# Reading an interface, one change at a time: a nanobody against a bacterial DNA breaking-rejoining protein

The target is a bacterial DNA breaking-rejoining protein; the sequence used here may be a single domain of it. The binder is a nanobody, a single antibody domain that reaches its target mainly through three loops, CDR1, CDR2 and CDR3. Residues are numbered sequentially along each chain, not by an antibody scheme.

Target sequence: MTRLFLSLVAALLAANTVLADDIRTERVRFHKGASSATVEGRIRGYESVDYLLGAREGQLMNVSMATDNRSNYFNVIAPGKTNEAMFIGSISGNQFEGTLPASGDYKIRVYLMRNAARRDEAAKYRLEMIVN

Starting nanobody: QVQLQESGGGLVQPGGSLRLSCAASGDTSKVLLYGWYRQAPGHQRELVAVKAPFGFTNYTESVKGRFTISRDNARKMVYLQMNSLKPEDTAVYYCNAVARDPFDRPGDYPYYWGQGTQVTVSS

Backbone model:
């Protein structure tokens, strides 16, 4: 009885823990009068970070990343989307430039490719974001 | 499964134009973006163009201003208009589809490929 109860609780906690631990969110704030921000960060394994960047339709966004791990990339996700990327760094590289299609919070999602994540690799990166 | 079939390749003179077509079929509702890649003999397959959601496109530097990727969603067609062709554009061109990962993990998307269509630019 006790072992069966603990197994059920562990399965629920493990599922919730995996979902909760995979993505953290950080708001990007520009200094007064600035149009750019730079963030330095680290991720390991399956960790991802969403950098929230408020912008308006018609603005030009530039995002670039320098990193010490060749499997470290970022995606750009438009306002109102959870996971559907409008830019996929593992396909197009660590440089994005685009005129924005909507106003709201954009997610710049930083991650490691699955094989690197499975090996528990780490990445240190520098992310530069510009909105004009 | 997503199936892709290219057409429109051929022999063309330098400065000429070709339009490649790619018919997509199968479970296309899972596709995030379409692209064109090319591979010349002795070279790795390289990205040429990507058509992403919201009208975003990306091109390799050597084709910017000369090539245009487009999509007809109703007909499930993807096109590559190639203008001002040069001998260095000679390659097999592959249509590509990138589908969403069923577990929503970034950067680990299933890729689907067509069989390729030969483009030859020679004087």
């Amino acid at each position: 009885m006790t072992r069966l109860f603990l197994s059920l609780v562990a399965a629920l906690l493990a599922a919730n823990t995996v979902l909760a631990d995979d993505i953290r969110t950080e708001r990007v704030r520009f200094h007064k009068g600035a149009s750019s921000a730079t963030v330095e960060g680290r991720i390991r394994g399956y960790e991802s970070v969403d950098y929230l960047l408020g912008a308006r339709e018609g603005q030009l966004m530039n995002v670039s990343m320098a990193t010490d791990n060749r499997s470290n990339y970022f995606n750009v996700i438009a306002p109102g989307k959870t996971n559907e990327a409008m830019f996929i760094g593992s396909i197009s590289g660590n440089q994005f430039e685009g005129t924005l299609p909507a106003s709201g919070d954009y997610k710049i999602r930083v991650y490691l490719m699955r094989n690197a994540a499975r090996r528990d690799e780490a990445a240190k990166y520098r992310l530069e974001m510009i909105v004009n | 499964q997503v199936q892709l079939q290219e057409s429109g390749g051929g022999l063309v003179q330098p400065g000429g134009s070709l339009r490649l077509s790619c018919a997509a079929s199968g479970d296309t509702s899972k596709v995030l973006l379409y692209g064109w890649y090319r591979q010349a003999p002795g070279h790795q397959r390289e990205l040429v163009a990507v058509k992403a959601p919201f009208g975003f496109t990306n091109y390799t530097e050597s084709v910017k201003g000369r090539f245009t990727i487009s999509r007809d969603n109703a007909r499930k067609m993807v096109y590559l208009q190639m203008n001002s062709l040069k001998p260095e554009d000679t390659a097999v061109y592959y249509c590509n589809a990138v589908a969403r990962d069923p577990f929503d993990r970034p950067g680990d998307y299933p890729y689907y490929w067509g069989q390729g269509t030969q483009v030859t630019v020679s004087s």

Every structure and every verdict on binding below is computed, not measured.

In the starting model, CDR2 lies over a greasy patch of the target. Its Phe54 rests on Ala78, Met86 and Pro101, and its Phe56 reaches Met86, Phe96, Gly98, Thr99 and Pro101. From CDR1, Leu33 covers the target's Ile88 and Ile91. CDR3 handles a more polar side: binder Asp108 forms a salt bridge with target Arg114, Tyr109 hydrogen-bonds to Asn75, and Val98 sits against Ile91. Each candidate below changes the current lead, which at first is this starting design. Before reading each verdict, try to guess it.

## 1. Changes at 54, 58 and 108

This candidate has tryptophan in place of Phe54, leucine in place of Asn58 and glutamate in place of Asp108. In the lead, Phe54 covers Ala78, Met86 and Pro101, Asn58 rests on Ser92, and Asp108 pairs with Arg114.

The trio is predicted to be strongly destabilizing for binding, so the lead stays as it is. The model gives no trustworthy placement for the new side chains, so the contacts do not explain the result. With three changes made together, none can be singled out.

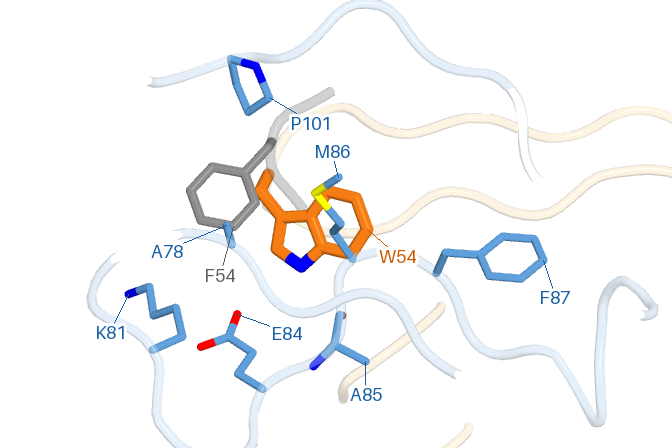
Tryptophan (orange) in place of Phe54 (gray), laid onto the earlier design's pose, near target residues Ala78, Met86 and Pro101 (blue). Throughout, dashed lines are the polar contacts of just the one model drawn; the description keeps to bonds found in a majority of the models.

## 2. Changes at 32 and 105

Here glutamate takes the place of Leu32 in CDR1, and leucine the place of Arg105 in CDR3. Leu32 only grazes the target's Glu84 and Ile88. Arg105 sits near target Arg114, positive beside positive.

Relative to the current lead, the pair is likely to be highly detrimental to binding, by prediction, and is not kept. The modelled pose is too uncertain to read contacts from. One possible contributor is Glu32, which would bring a negative charge towards the target's own Glu84, but the pair does not separate the two effects.

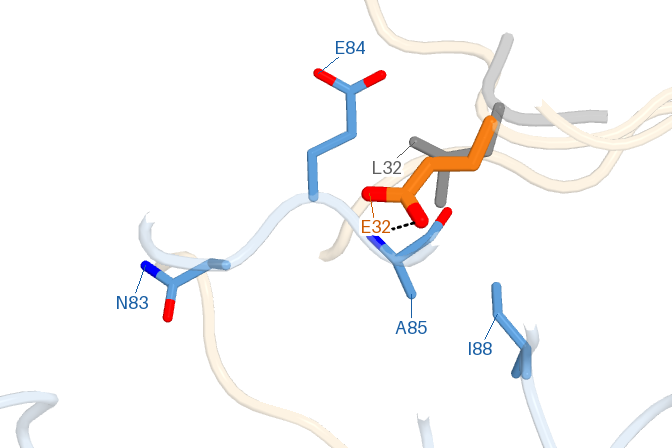
Glutamate in place of Leu32, near target residues Glu84 and Ile88.

## 3. A change at 54

This candidate has a single change: glutamine in place of Phe54, the CDR2 residue resting on Ala78, Met86 and Pro101.

The predicted direction for binding is downward, by a clear margin, and Phe54 stays. Gln54 holds no steady contact with the target, and binder Leu33 also loses its hold on Ile91. A likely reason is polarity: glutamine is a poor match for a mostly greasy surface.

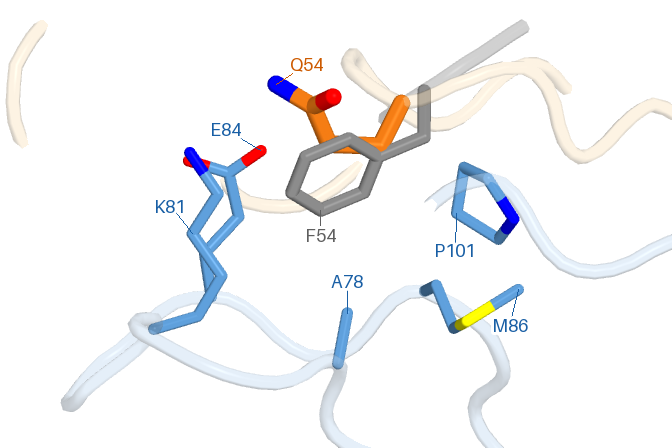
Glutamine in place of Phe54, near target residues Ala78, Met86 and Pro101.

## 4. A change at 98

Isoleucine in place of Val98 is the only change. Val98 belongs to CDR3 and sits against Ile91, in a helix of the target. The swap keeps the greasy character and adds a little bulk.

The model calls this change destabilizing for binding, and the lead keeps its valine. The new side chain has no reliable placement. Perhaps the extra bulk is poorly accommodated, though the contacts cannot confirm it.

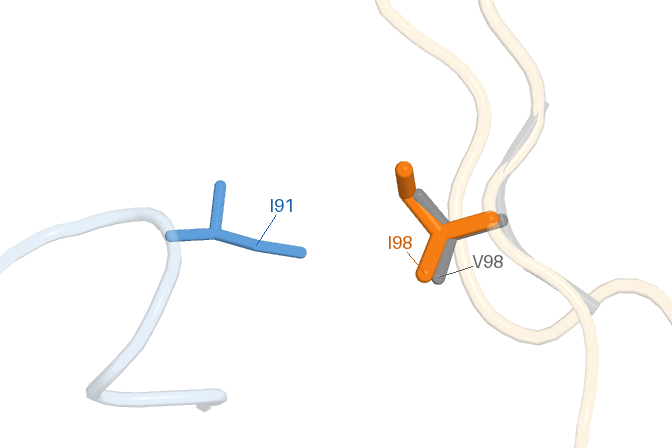
Isoleucine in place of Val98, near target residue Ile91.

## 5. Changes at 53 and 109

Lysine comes in place of Pro53, and isoleucine in place of Tyr109. Pro53, in CDR2, lightly brushes Glu84, Ala85 and Met86. Tyr109, in CDR3, hydrogen-bonds to Asn75 and rests on Ile88.

Against the current lead, this pair is likely to be severely detrimental to binding, according to the prediction, and it is dropped. No dependable pose shows where the new residues go. Isoleucine's side chain cannot hydrogen-bond, so losing the link to Asn75 may contribute, but the effect of Lys53 is not isolated.

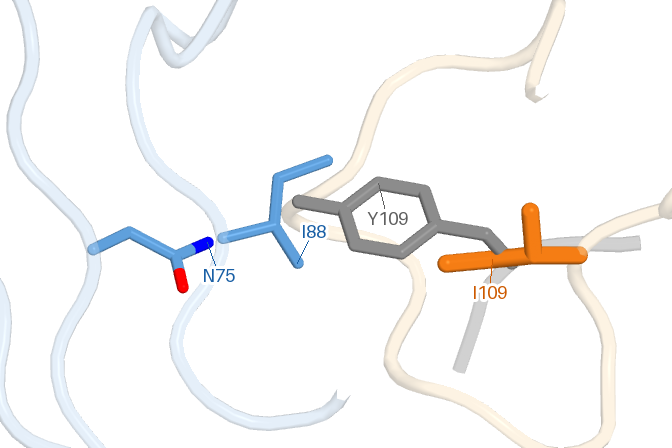
Isoleucine in place of Tyr109, near target residues Asn75 and Ile88.

## 6. A change at 105

Proline in place of Arg105 stands alone here. The arginine lies close to target Arg114, so the swap removes a pair of like charges.

For binding, the predicted direction is steeply downward, and Arg105 remains. The pose is not dependable, and the contacts leave the result unexplained. Removing the like charge is evidently not enough, by itself, to earn a better prediction.

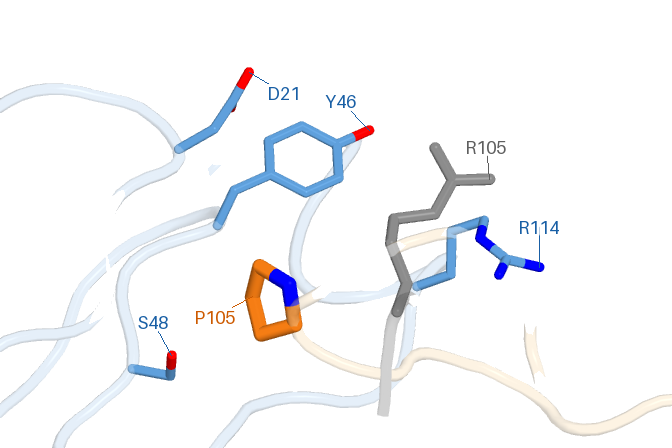
Proline in place of Arg105, near target residues Tyr46 and Arg114.

## 7. Another change at 98

Now glycine is tried in place of Val98, the residue resting on target Ile91. This swap removes the side chain altogether.

It is predicted to be strongly destabilizing for binding, and valine is retained. The model offers no firm pose, but a sensible inference is that glycine leaves nothing to cover the greasy Ile91.

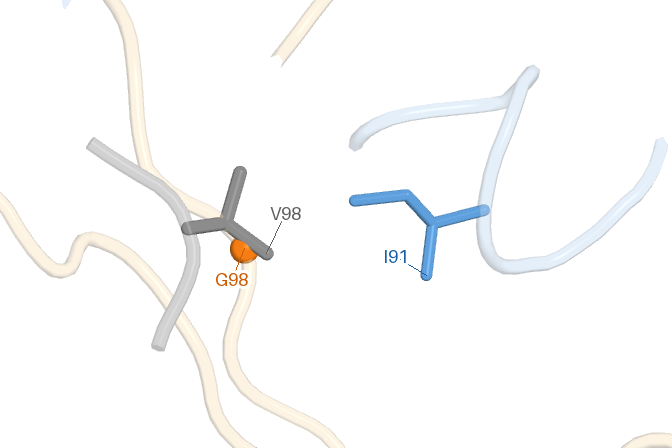
Glycine in place of Val98, near target residue Ile91.

## 8. A change at 52

Tyrosine in place of Ala52 is the sole change. Ala52 sits in CDR2 and does little more than graze Met86.

Relative to the current lead, the change is likely to be beneficial for binding, by prediction, and it is carried forward. Tyr52 rests on Met86, Phe87, Ile88 and Ser92, and hydrogen-bonds to Ser92 and to the backbone of Ile88. Elsewhere, the backbone of binder Gly107 gains a hydrogen bond to Ser90, while Asp108 exchanges its salt bridge with Arg114 for a hydrogen bond to that residue's backbone. The likely gain comes from a large side chain that is both aromatic and able to hydrogen-bond.

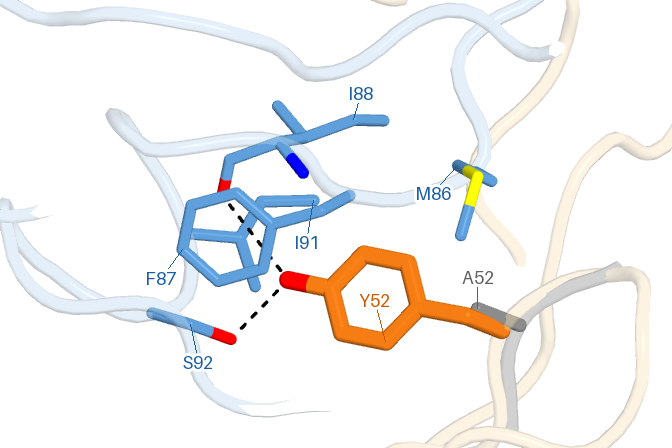
Tyrosine in place of Ala52, near target residues Met86, Phe87, Ile88 and Ser92.

## 9. Another change at 54

Leucine comes in place of Phe54. In the current lead, the phenylalanine rests on Met86 and Pro101. Leucine is smaller and not aromatic, but still greasy.

The predicted direction for binding is upward, and Leu54 joins the lead. It touches the same two residues, Met86 and Pro101, so the contacts do not explain the gain. They do fit the idea that this spot accepts a nonpolar side chain more readily than a polar one.

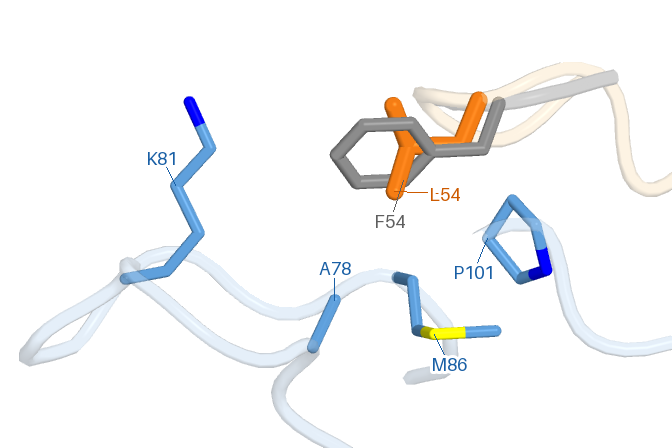
Leucine in place of Phe54, near target residues Met86 and Pro101.

## 10. A change at 56

Proline in place of Phe56 is the only change. This CDR2 phenylalanine spreads over Met86, Phe96, Gly98, Thr99 and Pro101.

The change is predicted to be destabilizing for binding, and the phenylalanine stays. Pro56 keeps only Phe96. Contacts from other binder residues fade too: Leu32 with Glu84, Leu54 with Met86, and the salt bridge between Arg100 and Glu84. Proline is probably too small to replace the broad aromatic ring.

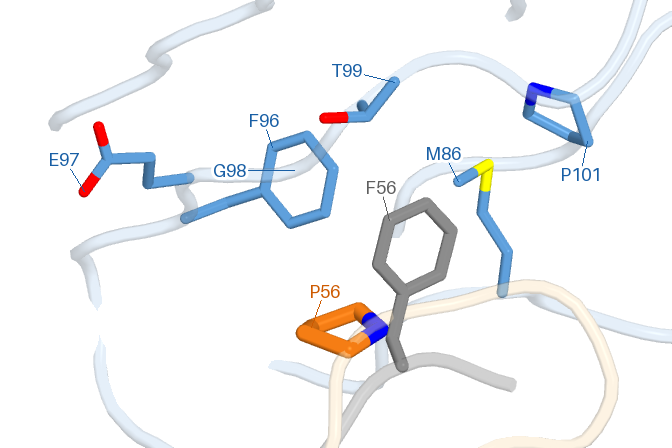
Proline in place of Phe56, near target residues Met86, Phe96, Gly98, Thr99 and Pro101.

## 11. Changes at 56, 108 and 111

Glycine replaces both Phe56 and Asp108, and isoleucine comes in place of Tyr111. Phe56 has the broad contacts just described. Asp108 rests on Arg114 and hydrogen-bonds to its backbone, while Tyr111 merely brushes Ile91.

Compared with the lead, the trio is likely to be very detrimental to binding, the model suggests, and it is set aside. There is no reliable pose. Glycine removes two side chains that had contacts, a plausible cause, but the three effects cannot be separated.

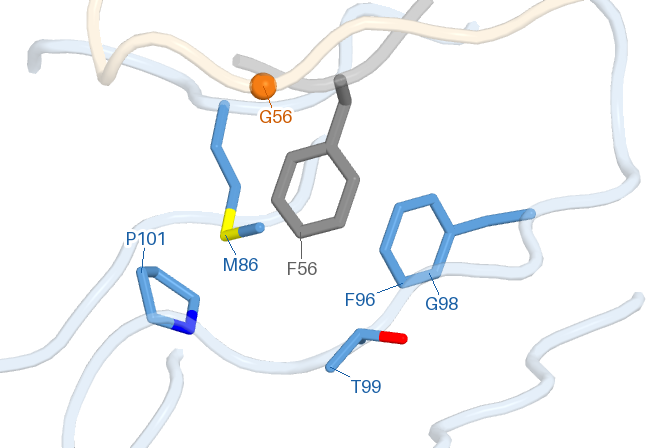
Glycine in place of Phe56, near target residues Met86, Phe96, Gly98, Thr99 and Pro101.

## 12. Changes at 53, 100 and 105

This candidate has lysine in place of Pro53, asparagine in place of Arg100 and tyrosine in place of Arg105. Pro53 grazes Glu84 and Ala85, Arg100 forms a salt bridge with Glu84, and Arg105 lightly touches Tyr46 and Arg114.

The predicted direction for binding is upward, and all three changes enter the lead. Lys53 takes over the salt bridge with Glu84, against which Asn100 now simply rests. Tyr105 covers Tyr46, Met113 and Arg114, and hydrogen-bonds to the backbone of Leu112. Tyr111 gains contact with Ile91, but the hydrogen bonds from Gly107 to Ser90 and from Asp108 to the Arg114 backbone disappear. Tyr105's new contacts may well help, though credit belongs to the trio.

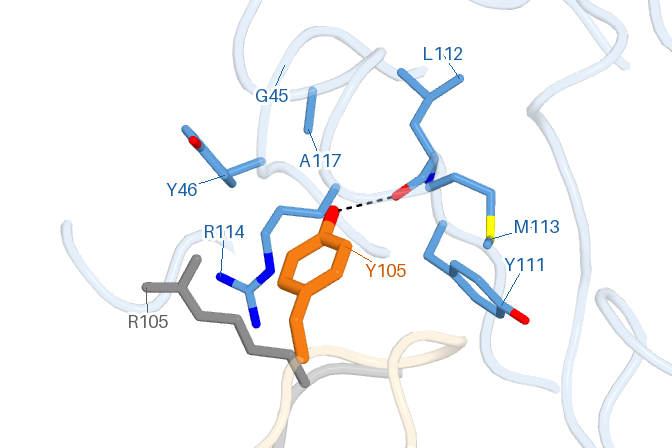
Tyrosine in place of Arg105, near target residues Tyr46, Leu112, Met113 and Arg114.

## 13. Changes at 53 and 58

Tyrosine comes in place of Lys53, and threonine in place of Asn58. Lys53 holds the salt bridge with Glu84; Asn58 hydrogen-bonds to Ser92 and rests on it.

The pair is predicted to be stabilizing for binding, and both changes are carried forward. Tyr53 gives up the salt bridge but hydrogen-bonds to the backbone of Glu84 and rests on Glu84 and Met86. Thr58 keeps the hydrogen bond to Ser92. Tyrosine's mix of aromatic and polar character plausibly suits this edge, but the two changes are not separated.

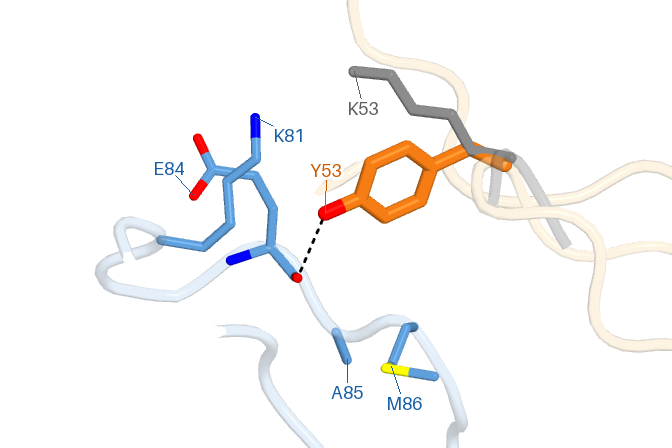
Tyrosine in place of Lys53, with the old binder laid onto the new pose, near target residues Glu84 and Met86.

## 14. Changes at 56 and 109

Proline is in place of Phe56, and arginine in place of Tyr109. Phe56 now covers Phe87, Phe96, Glu97 and Gly98. Tyr109 still hydrogen-bonds to Asn75 and rests on Ile88.

Relative to the current lead, this pair is likely to be extremely detrimental to binding, by prediction, and is not adopted. Pro56 keeps Phe87 and Phe96; Arg109 instead hydrogen-bonds to the backbone of Asn83. Tyr52 gains contact with Ser92, but Tyr53 loses Glu84 and Leu54 loses Met86. The smaller residue at 56 probably contributes; the share due to Arg109 is unclear.

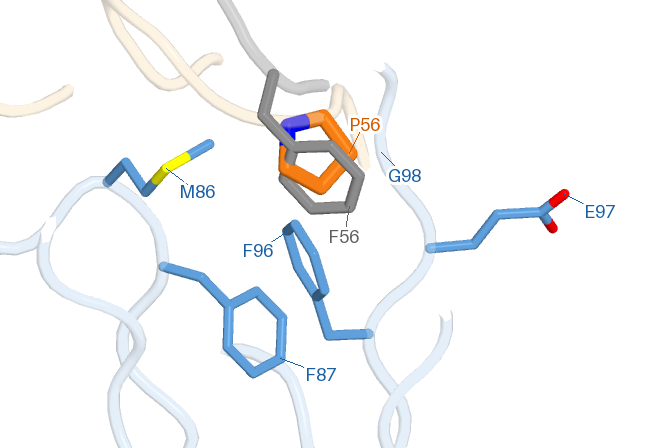
Proline in place of Phe56, near target residues Phe87, Phe96, Glu97 and Gly98.

## 15. Changes at 32, 58 and 105

Histidine comes in place of Leu32, tryptophan in place of Thr58 and glycine in place of Tyr105. Leu32 rests on Glu84, Thr58 hydrogen-bonds to Ser92, and Tyr105 covers Tyr46 and Arg114 while bonding to the Leu112 backbone.

For binding, the predicted direction is sharply downward, and the lead is unchanged. His32 touches Glu84 and Ile88, and Trp58 rests on Ser92 and bonds to its backbone, but Gly105 has no steady contact. Asp104 gains a salt bridge with Arg114, Gly107's backbone bonds to Ser90, and Asp108 bonds to the Arg114 backbone. These gains evidently do not compensate. Losing the tyrosine side chain at 105 is a plausible cause, not an isolated one.

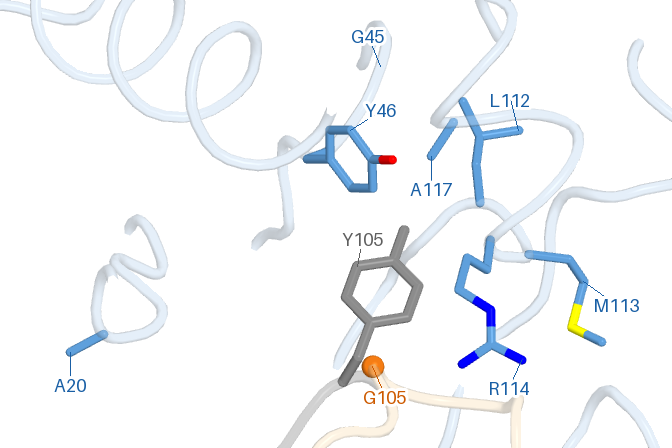
Glycine in place of Tyr105, near target residues Tyr46, Leu112, Met113 and Arg114.

## The final design

The overall best is the lead from candidate 13. It carries Tyr52, Tyr53, Leu54, Thr58, Asn100 and Tyr105, and is predicted to bind far better than the starting design.

Final nanobody: QVQLQESGGGLVQPGGSLRLSCAASGDTSKVLLYGWYRQAPGHQRELVAVKYYLGFTTYTESVKGRFTISRDNARKMVYLQMNSLKPEDTAVYYCNAVANDPFDYPGDYPYYWGQGTQVTVSS

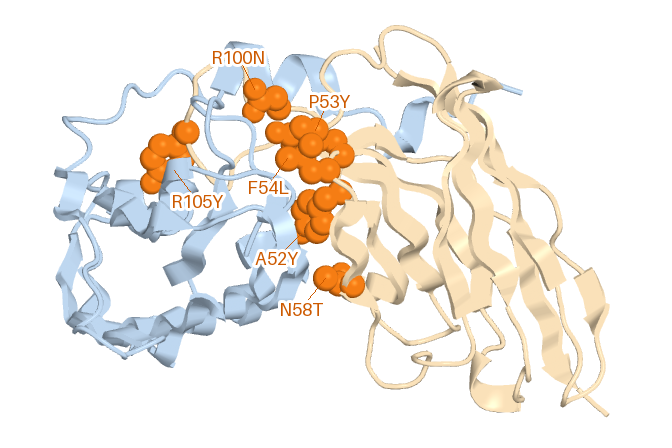
The whole final complex, with the target in pale blue, the binder in pale orange and the side chains that differ from the start as orange spheres.

## What this target wants from a binder

The predictions favor a CDR2 that combines greasy cover with hydrogen bonds. Position 52 has the clearest support: tyrosine alone improves the prediction, reaching Met86 through Ile88 and Ser92. Position 54 favors a nonpolar side chain, with leucine preferred to phenylalanine and glutamine disfavored; tryptophan was tried only in company. Position 56 favors phenylalanine, and proline alone is a step down.

At 53, tyrosine looks suitable beside Glu84 and Met86, and at 58 threonine keeps a hydrogen bond to Ser92, but both arrived together.

In CDR3, position 98 favors valine facing Ile91: both the larger isoleucine and the empty glycine do worse alone. Position 105 appears to favor tyrosine, near Tyr46, Leu112 and Arg114. Proline there fares far worse alone, while leucine and glycine failed to improve the prediction only in combinations. Keeping Tyr109 for Asn75 and Ile88, and Asp108 for Arg114, is prudent, though their replacements were never tested alone.

What the predictions advise against is polarity at 54, lost side chains at 98, and small replacements for the ring at 56.